User: How does a small protein grip a surface where aromatic and aliphatic side chains lie among charged and polar ones? The target is an IPExxxVDY family protein from Acetobacteroides.

Target sequence: MGAKKPVSKSLQKVKLVEQPNHTLTLFAICTTENGYRLSWLLNSALSLNLQRQELNFEELPPVISKLDIFAEAQNNGAILLPNKLEPSKFITSKHKQFDYLLVLHQQLTDKDITLIESTLKKIPGIVATIQITELEKKIVEFVNLF

Starting minibinder: SARKVRNLRNGLKDHKEYLKDLVEEAYEESGQSEEDREAREEAREEIDEKIEEMDEILDKMAEDGDDKKYFKQLLKLHDEAEEIAEDFVDRMRQ

Predicted complex (target, then binder):
Amino acid sequence: MGAKKPVSKSLQKVKLVEQPNHTLTLFAICTTENGYRLSWLLNSALSLNLQRQELNFEELPPVISKLDIFAEAQNNGAILLPNKLEPSKFITSKHKQFDYLLVLHQQLTDKDITLIESTLKKIPGIVATIQITELEKKIVEFVNLF
Amino acid sequence: SARKVRNLRNGLKDHKEYLKDLVEEAYEESGQSEEDREAREEAREEIDEKIEEMDEILDKMAEDGDDKKYFKQLLKLHDEAEEIAEDFVDRMRQ
Repeated sequence: MGAKKPVSKSLQKVKLVEQPNHTLTLFAICTTENGYRLSWLLNSALSLNLQRQELNFEELPPVISKLDIFAEAQNNGAILLPNKLEPSKFITSKHKQFDYLLVLHQQLTDKDITLIESTLKKIPGIVATIQITELEKKIVEFVNLF
Repeated sequence: SARKVRNLRNGLKDHKEYLKDLVEEAYEESGQSEEDREAREEAREEIDEKIEEMDEILDKMAEDGDDKKYFKQLLKLHDEAEEIAEDFVDRMRQ
């Protein structure tokens, strides 16, 4: 089976197409920091509790299990995903210049989004950030593994 | 607040583990001389000491509530811990 096997053939039966996409808010982050420092900075600035996740699901490709993914333990907690999966493979290829995707499972007003963007831009080591408004299917599929 | 301090402390645990893993990976790729082994143990101890200093600052943040002053100190110590690991990695590449 290939390295990027979906969560399994049986997982096709539990596909996450039924989750409402309007509950996700995505920010792309370009940074000089590694994920451990970035997650720590995000925890401070946004009052999050991102912690390194060990991905032990048997159906995950080995390259995915090596990724430095951070998430909050509670249901629908924040998730920090590396955008680059492999040298030429990205979660979103439309935004290759961004190193991480921050996922929030919250209905956010435009005011809250603006506040979060301004907060992110003040974090040392963040070079750029944007909101990703298009929820690509691949992004949603990755998020729903958590 | 106590929640914020707890969350920051949890992140330090992840960071400490990451830095120690960097040290171990560099050591595994080295000549593993007695000198290399002593440098490895020294780097690991210095990283522990930096994380303990950061824990002490977090205790002060919880008591005093002055996040900005203490957060700057935390950032400096965080950078110093990374420098310890990076210096060791560079040393093993010789």

Advisor: It has to cover the greasy groups while leaving the polar ones partners or water. The target presents Y36, R37, W40, L41, N43 and S44 on helices, and N34, L48, N49, Q51 and R52 on loops. The binder meets this site mainly with helices 1 and 3. All structures and binding changes here are computed, not measured in a lab. Each variant is compared with the parent, the best design so far.

User: Does mutating the binder from H to F at position 15 enhance affinity?

Advisor: Yes, predicted affinity is enhanced, and F15 is carried forward. Both rings only graze target Y36 from helix 1, so the contacts don't explain the gain.

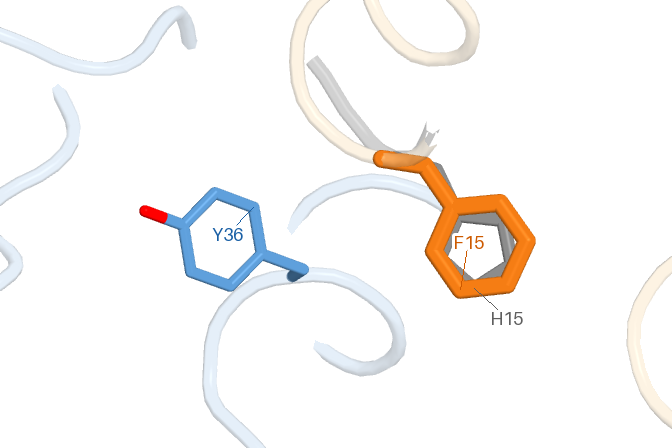
H to F at position 15 beside target Y36, with the old side chain gray, the new one orange and target residues blue. These views use one predicted model apiece and draw its polar contacts as dashes; the description keeps to bonds found in a majority of the models.

User: If we introduce L to W at position 75 and D to W at position 79, should we expect improvement?

Advisor: No, expect a steep decline, with no reliable placement on the target. In the parent's helix 3, L75 brushes target R37, W40 and L41, while D79 forms a salt bridge with R37. Crowding or the lost charge could be responsible.

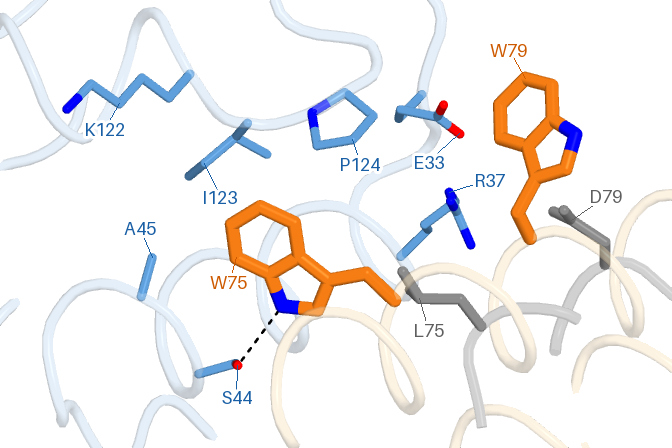
L to W at position 75 and D to W at position 79, with target residues including E33, R37 and S44.

User: Do L to M at position 8 and D to S at position 14 make a better binder?

Advisor: No, a much worse one in the prediction, with no dependable bound structure. In helix 1, L8 rests against target W40 and S44, with a backbone hydrogen bond to W40. D14 lies against target Y36 and R52 and hydrogen-bonds to the R52 backbone. Either mutation could disturb this.

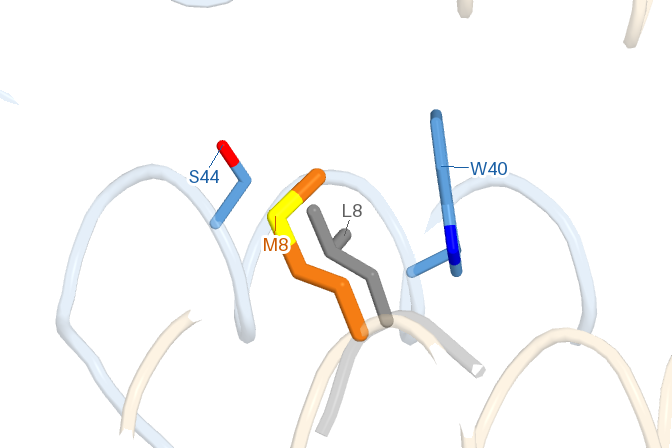
L to M at position 8, with target W40 and S44.

User: With L to A at position 75, does the binder hold on as well as before?

Advisor: No, it is predicted to hold far less well, and its placement becomes uncertain. Although leucine only skims target R37, W40 and L41, it may fill space that supports the surrounding interface.

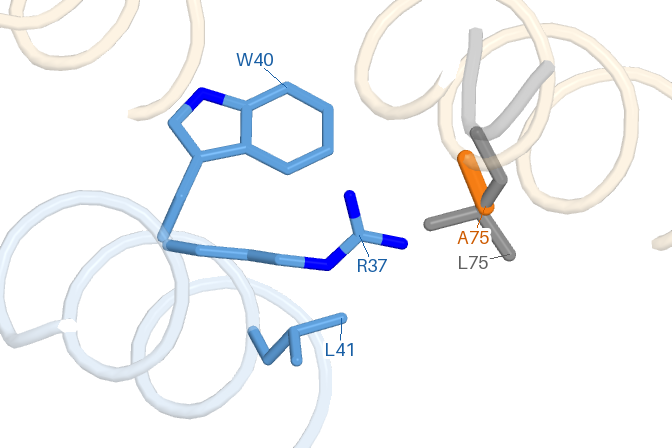
L to A at position 75, with target R37, W40 and L41.

User: Is affinity enhanced by F to D at position 71 with L to I at position 74?

Advisor: No, predicted affinity is diminished, and no trustworthy complex emerges. Both parent residues press against target W40 from helix 3. Burying a charge there is probably costly, and isoleucine suits helices less well than leucine, but their effects aren't separated.

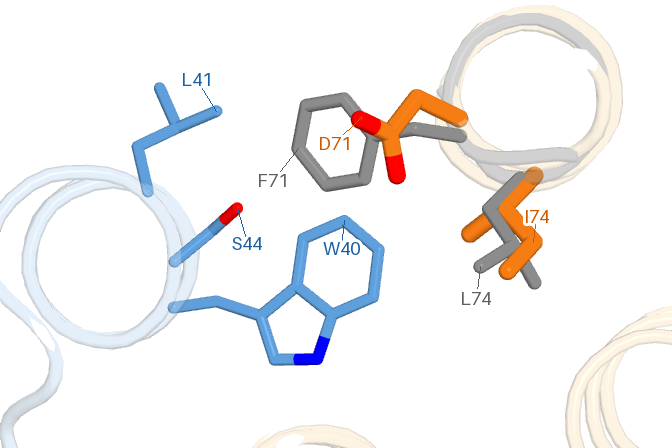
F to D at position 71 and L to I at position 74, laid onto the parent's pose near target W40, L41 and S44.

User: Should we expect improvement from D to Y at position 79 with E to R at position 82?

Advisor: No, expect a large decline, with the binding mode unresolved. D79 pairs with target R37, while E82 hydrogen-bonds to target N34 and sits near the like-charged E33. Arginine might seem to suit E33, but the pair removes two acids and adds a positive charge near R37.

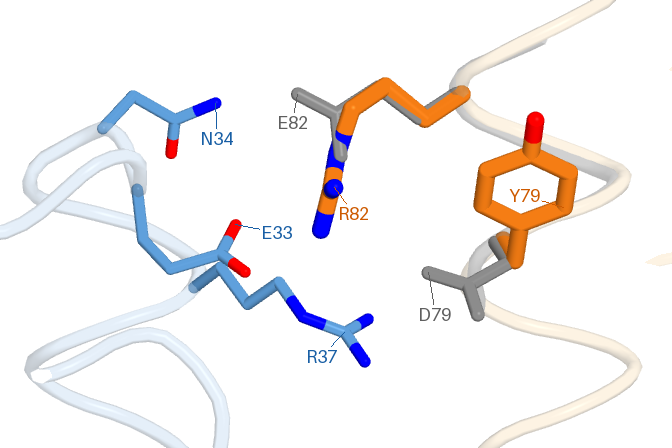
D to Y at position 79 and E to R at position 82, laid onto the parent's pose near target E33, N34 and R37.

User: Do K to A at position 4 and L to P at position 74 improve the binder?

Advisor: No, it is predicted to be far worse, with no convincing docked position. In the parent, K4 leans on target S44 and L74 on target W40. Proline's tendency to break helices makes it a suspect, though it isn't tested alone.

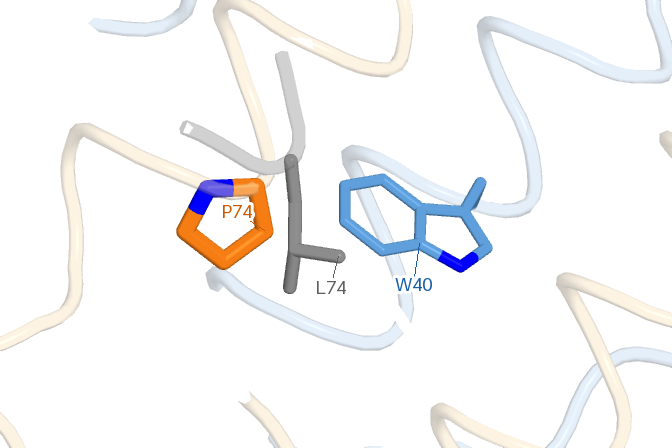
L to P at position 74, with target W40.

User: With only D to W at position 79, does it hold on as well?

Advisor: Yes, about as well in the prediction, and the parent stays. Tryptophan trades the salt bridge for packing against target R37. Binder E82 takes over the bridge and no longer sits close to target E33, while binder H78 gains a backbone hydrogen bond to R37. This apparent compensation points to W75 as the trouble in the double tryptophan variant.

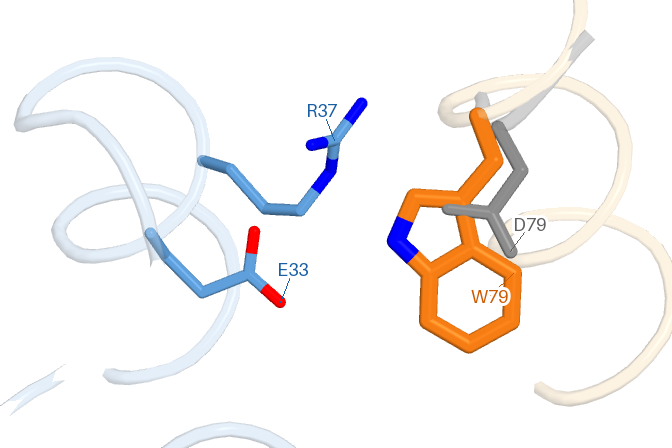
D to W at position 79, with target E33 and R37.

User: Does F to Y at position 71 enhance affinity?

Advisor: No, predicted affinity drops sharply, and the binder has no reliable position. F71 sits against target W40 and S44. Tyrosine adds only a hydroxyl, suggesting that this spot has little tolerance for polarity or extra length.

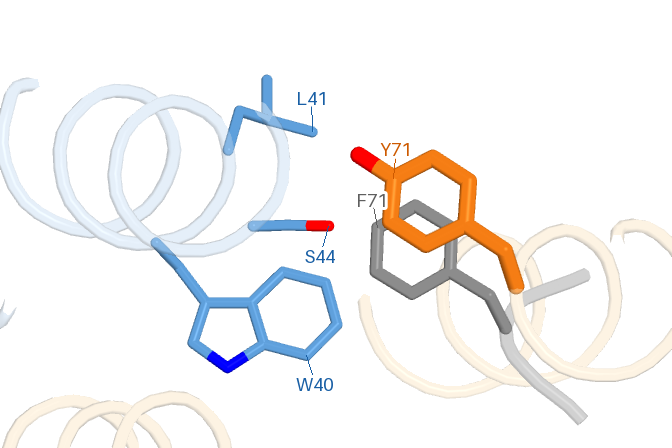
F to Y at position 71, with target W40, L41 and S44.

User: If we introduce H to N at position 78, should the binder improve?

Advisor: No, expect a large decline and an uncertain complex. From helix 3, H78 hydrogen-bonds to target R37 and lies against both R37 and W40. Asparagine can also hydrogen-bond, so the missing ring surface may matter more.

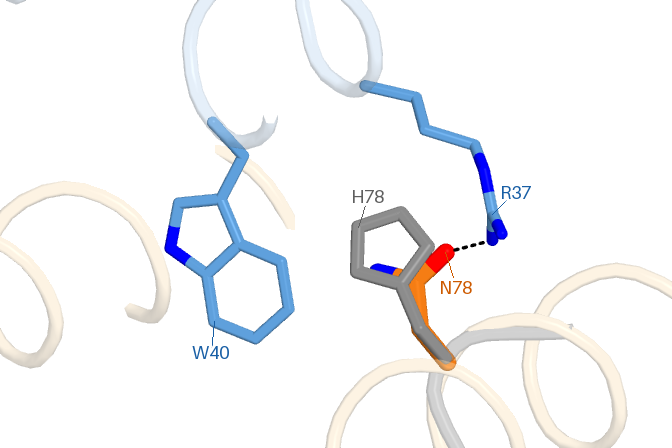
H to N at position 78, with target R37 and W40.

User: Do D to Y at position 14 and Y to F at position 18 make a better binder?

Advisor: No, a far worse one is predicted, without a credible bound arrangement. D14 contacts target Y36 and R52, and Y18 contacts target N34 and Y36. The pair swaps an acid for a bulky ring and removes a hydroxyl, and either could hurt.

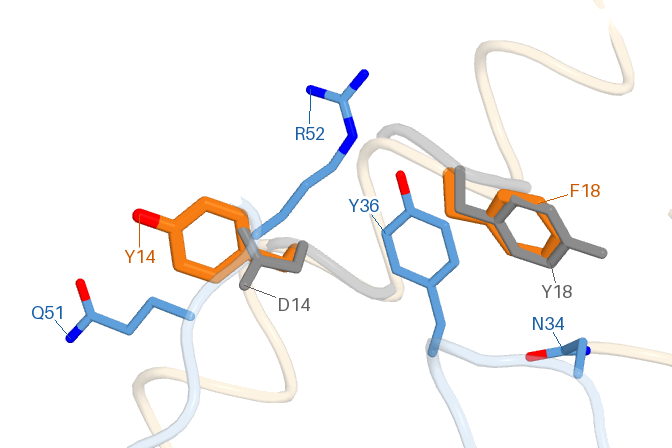
D to Y at position 14 and Y to F at position 18, with target N34, Y36, Q51 and R52.

User: Does it hold on as well with F to A at position 15?

Advisor: No, the modelled hold is far weaker and the placement unreliable. F15 hardly reaches target Y36, so a large hydrophobic residue here may instead support the binder's own helix packing.

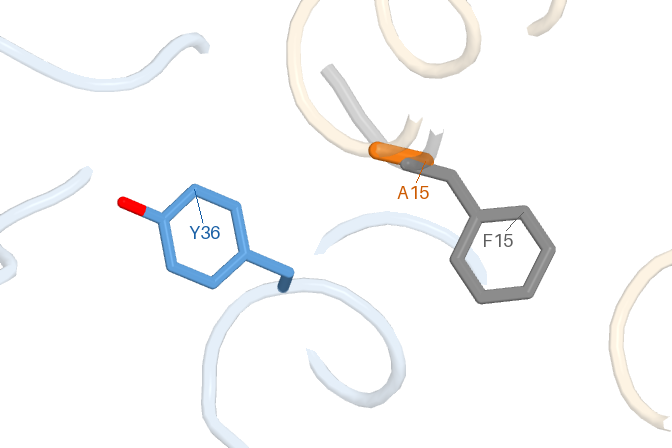
F to A at position 15, with target Y36.

User: Is affinity enhanced by L to F at position 75 with E to R at position 82?

Advisor: No, computed affinity is greatly diminished, with no settled binding mode. The pair adds bulk beside target W40 and replaces the acid that hydrogen-bonds to target N34. Neither mutation is isolated, though every replacement of L75 so far accompanies a large decline.

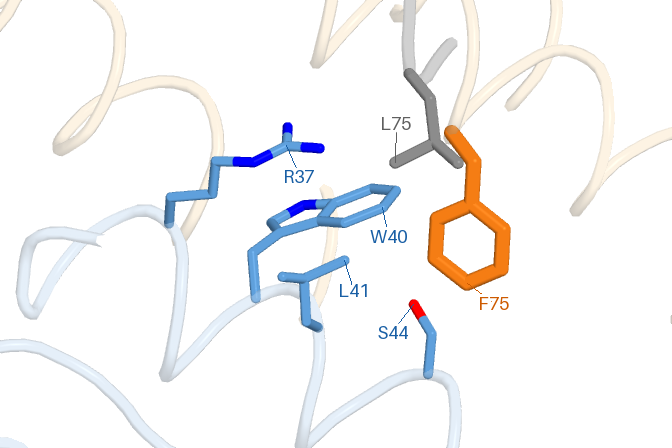
L to F at position 75, with target R37, W40, L41 and S44.

User: Should we expect improvement from K to L at position 4?

Advisor: No, expect a decline. Lysine lies along target S44, whereas leucine makes only glancing contact with N43 and S44. A long, flexible side chain may fit this polar edge better.

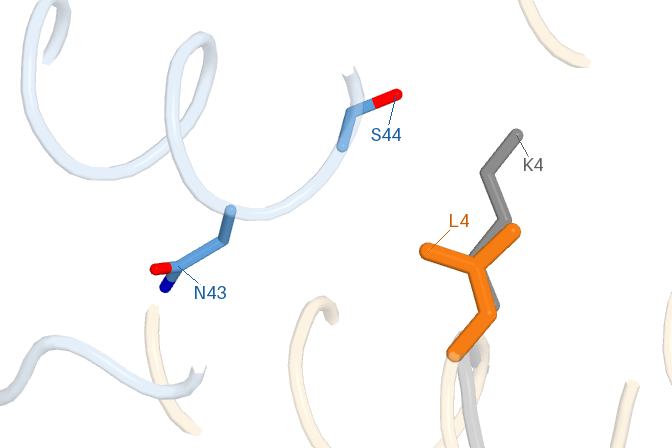
K to L at position 4, with target N43 and S44.

User: Do N to H at position 10 and H to W at position 78 make a better binder?

Advisor: Yes, a far better one in the prediction, and both are carried forward. In helix 1, N10's hydrogen bond to target N49 gives way to H10 bonding with and resting on target Q51. W78 loses histidine's hydrogen bond to target R37 but spans Y36, R37 and W40. Binder L75 also settles against W40, and binder E82 is no longer close to target E33. Broader aromatic packing plausibly helps, but the mutations share the credit.

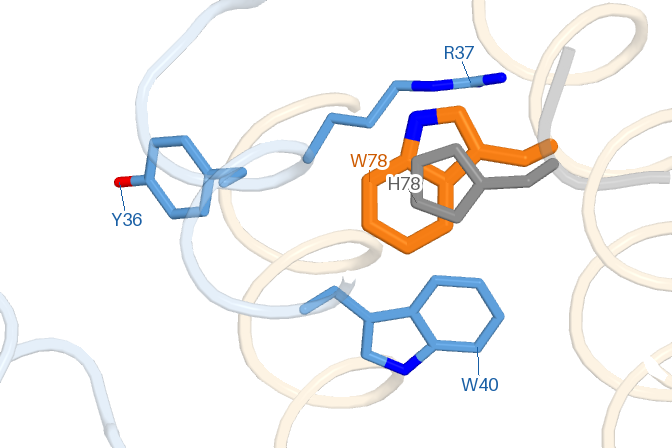
H to W at position 78, with target Y36, R37 and W40.

User: With D to T at position 14, does this parent hold on as well?

Advisor: No, it is predicted to hold less well. Threonine still touches target Y36 and R52 but loses the hydrogen bond to the R52 backbone, and binder L75 loses its packing against target W40. Aspartate's bond and its charge near arginine may both be useful.

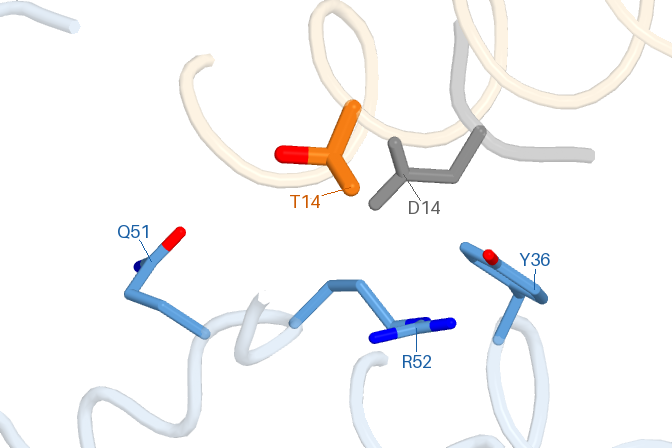
D to T at position 14, with target Y36, Q51 and R52.

User: Does W to F at position 78 enhance affinity?

Advisor: No, predicted affinity is much diminished. Phenylalanine reaches the same target residues, Y36, R37 and W40, so the contacts alone don't explain it. Tryptophan's larger ring system probably covers them more fully and interacts better with arginine.

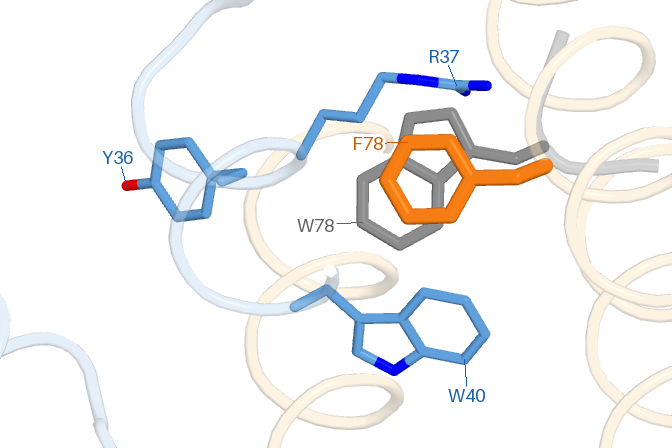
W to F at position 78, with target Y36, R37 and W40.

User: If we introduce N to V at position 7, should we expect improvement?

Advisor: Yes, improvement is expected, and V7 is kept. In helix 1, asparagine hydrogen-bonds to the backbone of target L48 and touches N49. Valine gives up that bond and nestles against target N43 and N49, while binder L75 loses its packing against target W40. A compact nonpolar group may be cheaper to bury here than an amide.

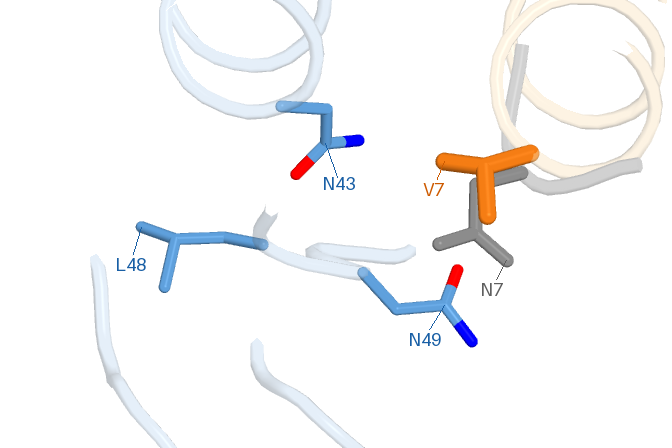
N to V at position 7, with target N43, L48 and N49.

User: Do D to S at position 14 and E to F at position 82 make a better binder?

Advisor: No, a worse one is predicted. Serine keeps contact with target Y36 but loses R52, and phenylalanine merely brushes target N34, where glutamate makes a hydrogen bond. Either loss could contribute.

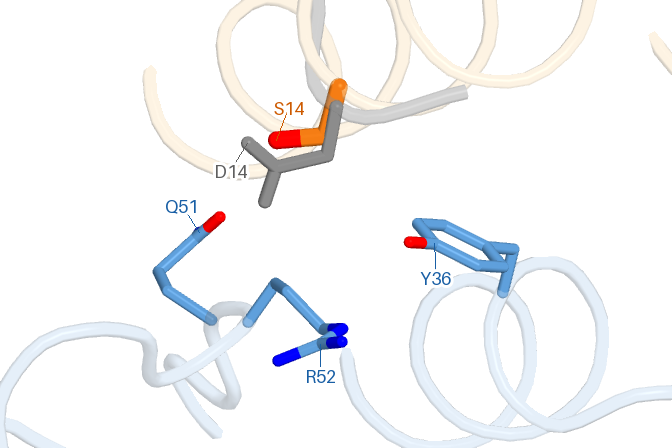
D to S at position 14, with target Y36, Q51 and R52.

User: Which design is best overall?

Advisor: The one carrying V7, H10, F15 and W78. It is predicted to bind far better than the start, with a confidently modelled interface.

Final sequence: SARKVRVLRHGLKDFKEYLKDLVEEAYEESGQSEEDREAREEAREEIDEKIEEMDEILDKMAEDGDDKKYFKQLLKLWDEAEEIAEDFVDRMRQ

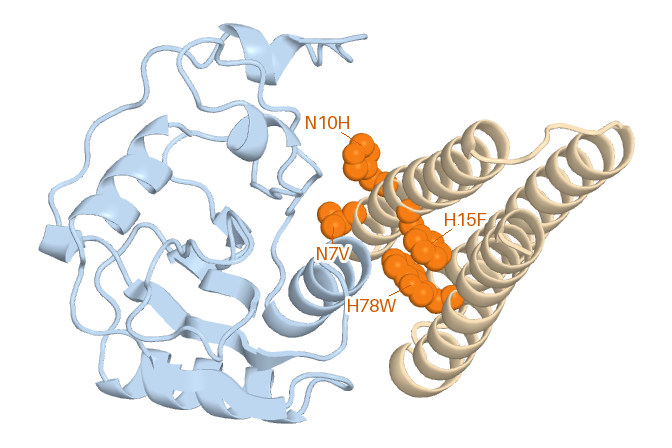
The final complex, with the target pale blue, the binder pale orange and side chains that differ from the start as orange spheres.

User: What does this target want from a binder?

Advisor: The predictions favor a hydrophobic surround for target W40, built from binder L8, L12, F71, L74 and W78, with tryptophan at 78 also covering target Y36 and R37. They favor keeping L75 and F15 despite their light contacts.

Around that core, they favor K4 along target S44, a compact V7 against target N43 and N49, and D14 bonded to the backbone of target R52. Binder H10 meets target Q51 and binder Y18 meets target Y36, though neither is tested alone. Acids at 79 and 82 serve target R37 and N34, and position 79 tolerates tryptophan when E82 can take over the salt bridge.

They disfavor polar groups at 71, smaller side chains at 15 or 78, resizing L75 and replacing D14. Proline at 74 and arginine at 82 also look risky, though both appear only in paired mutations.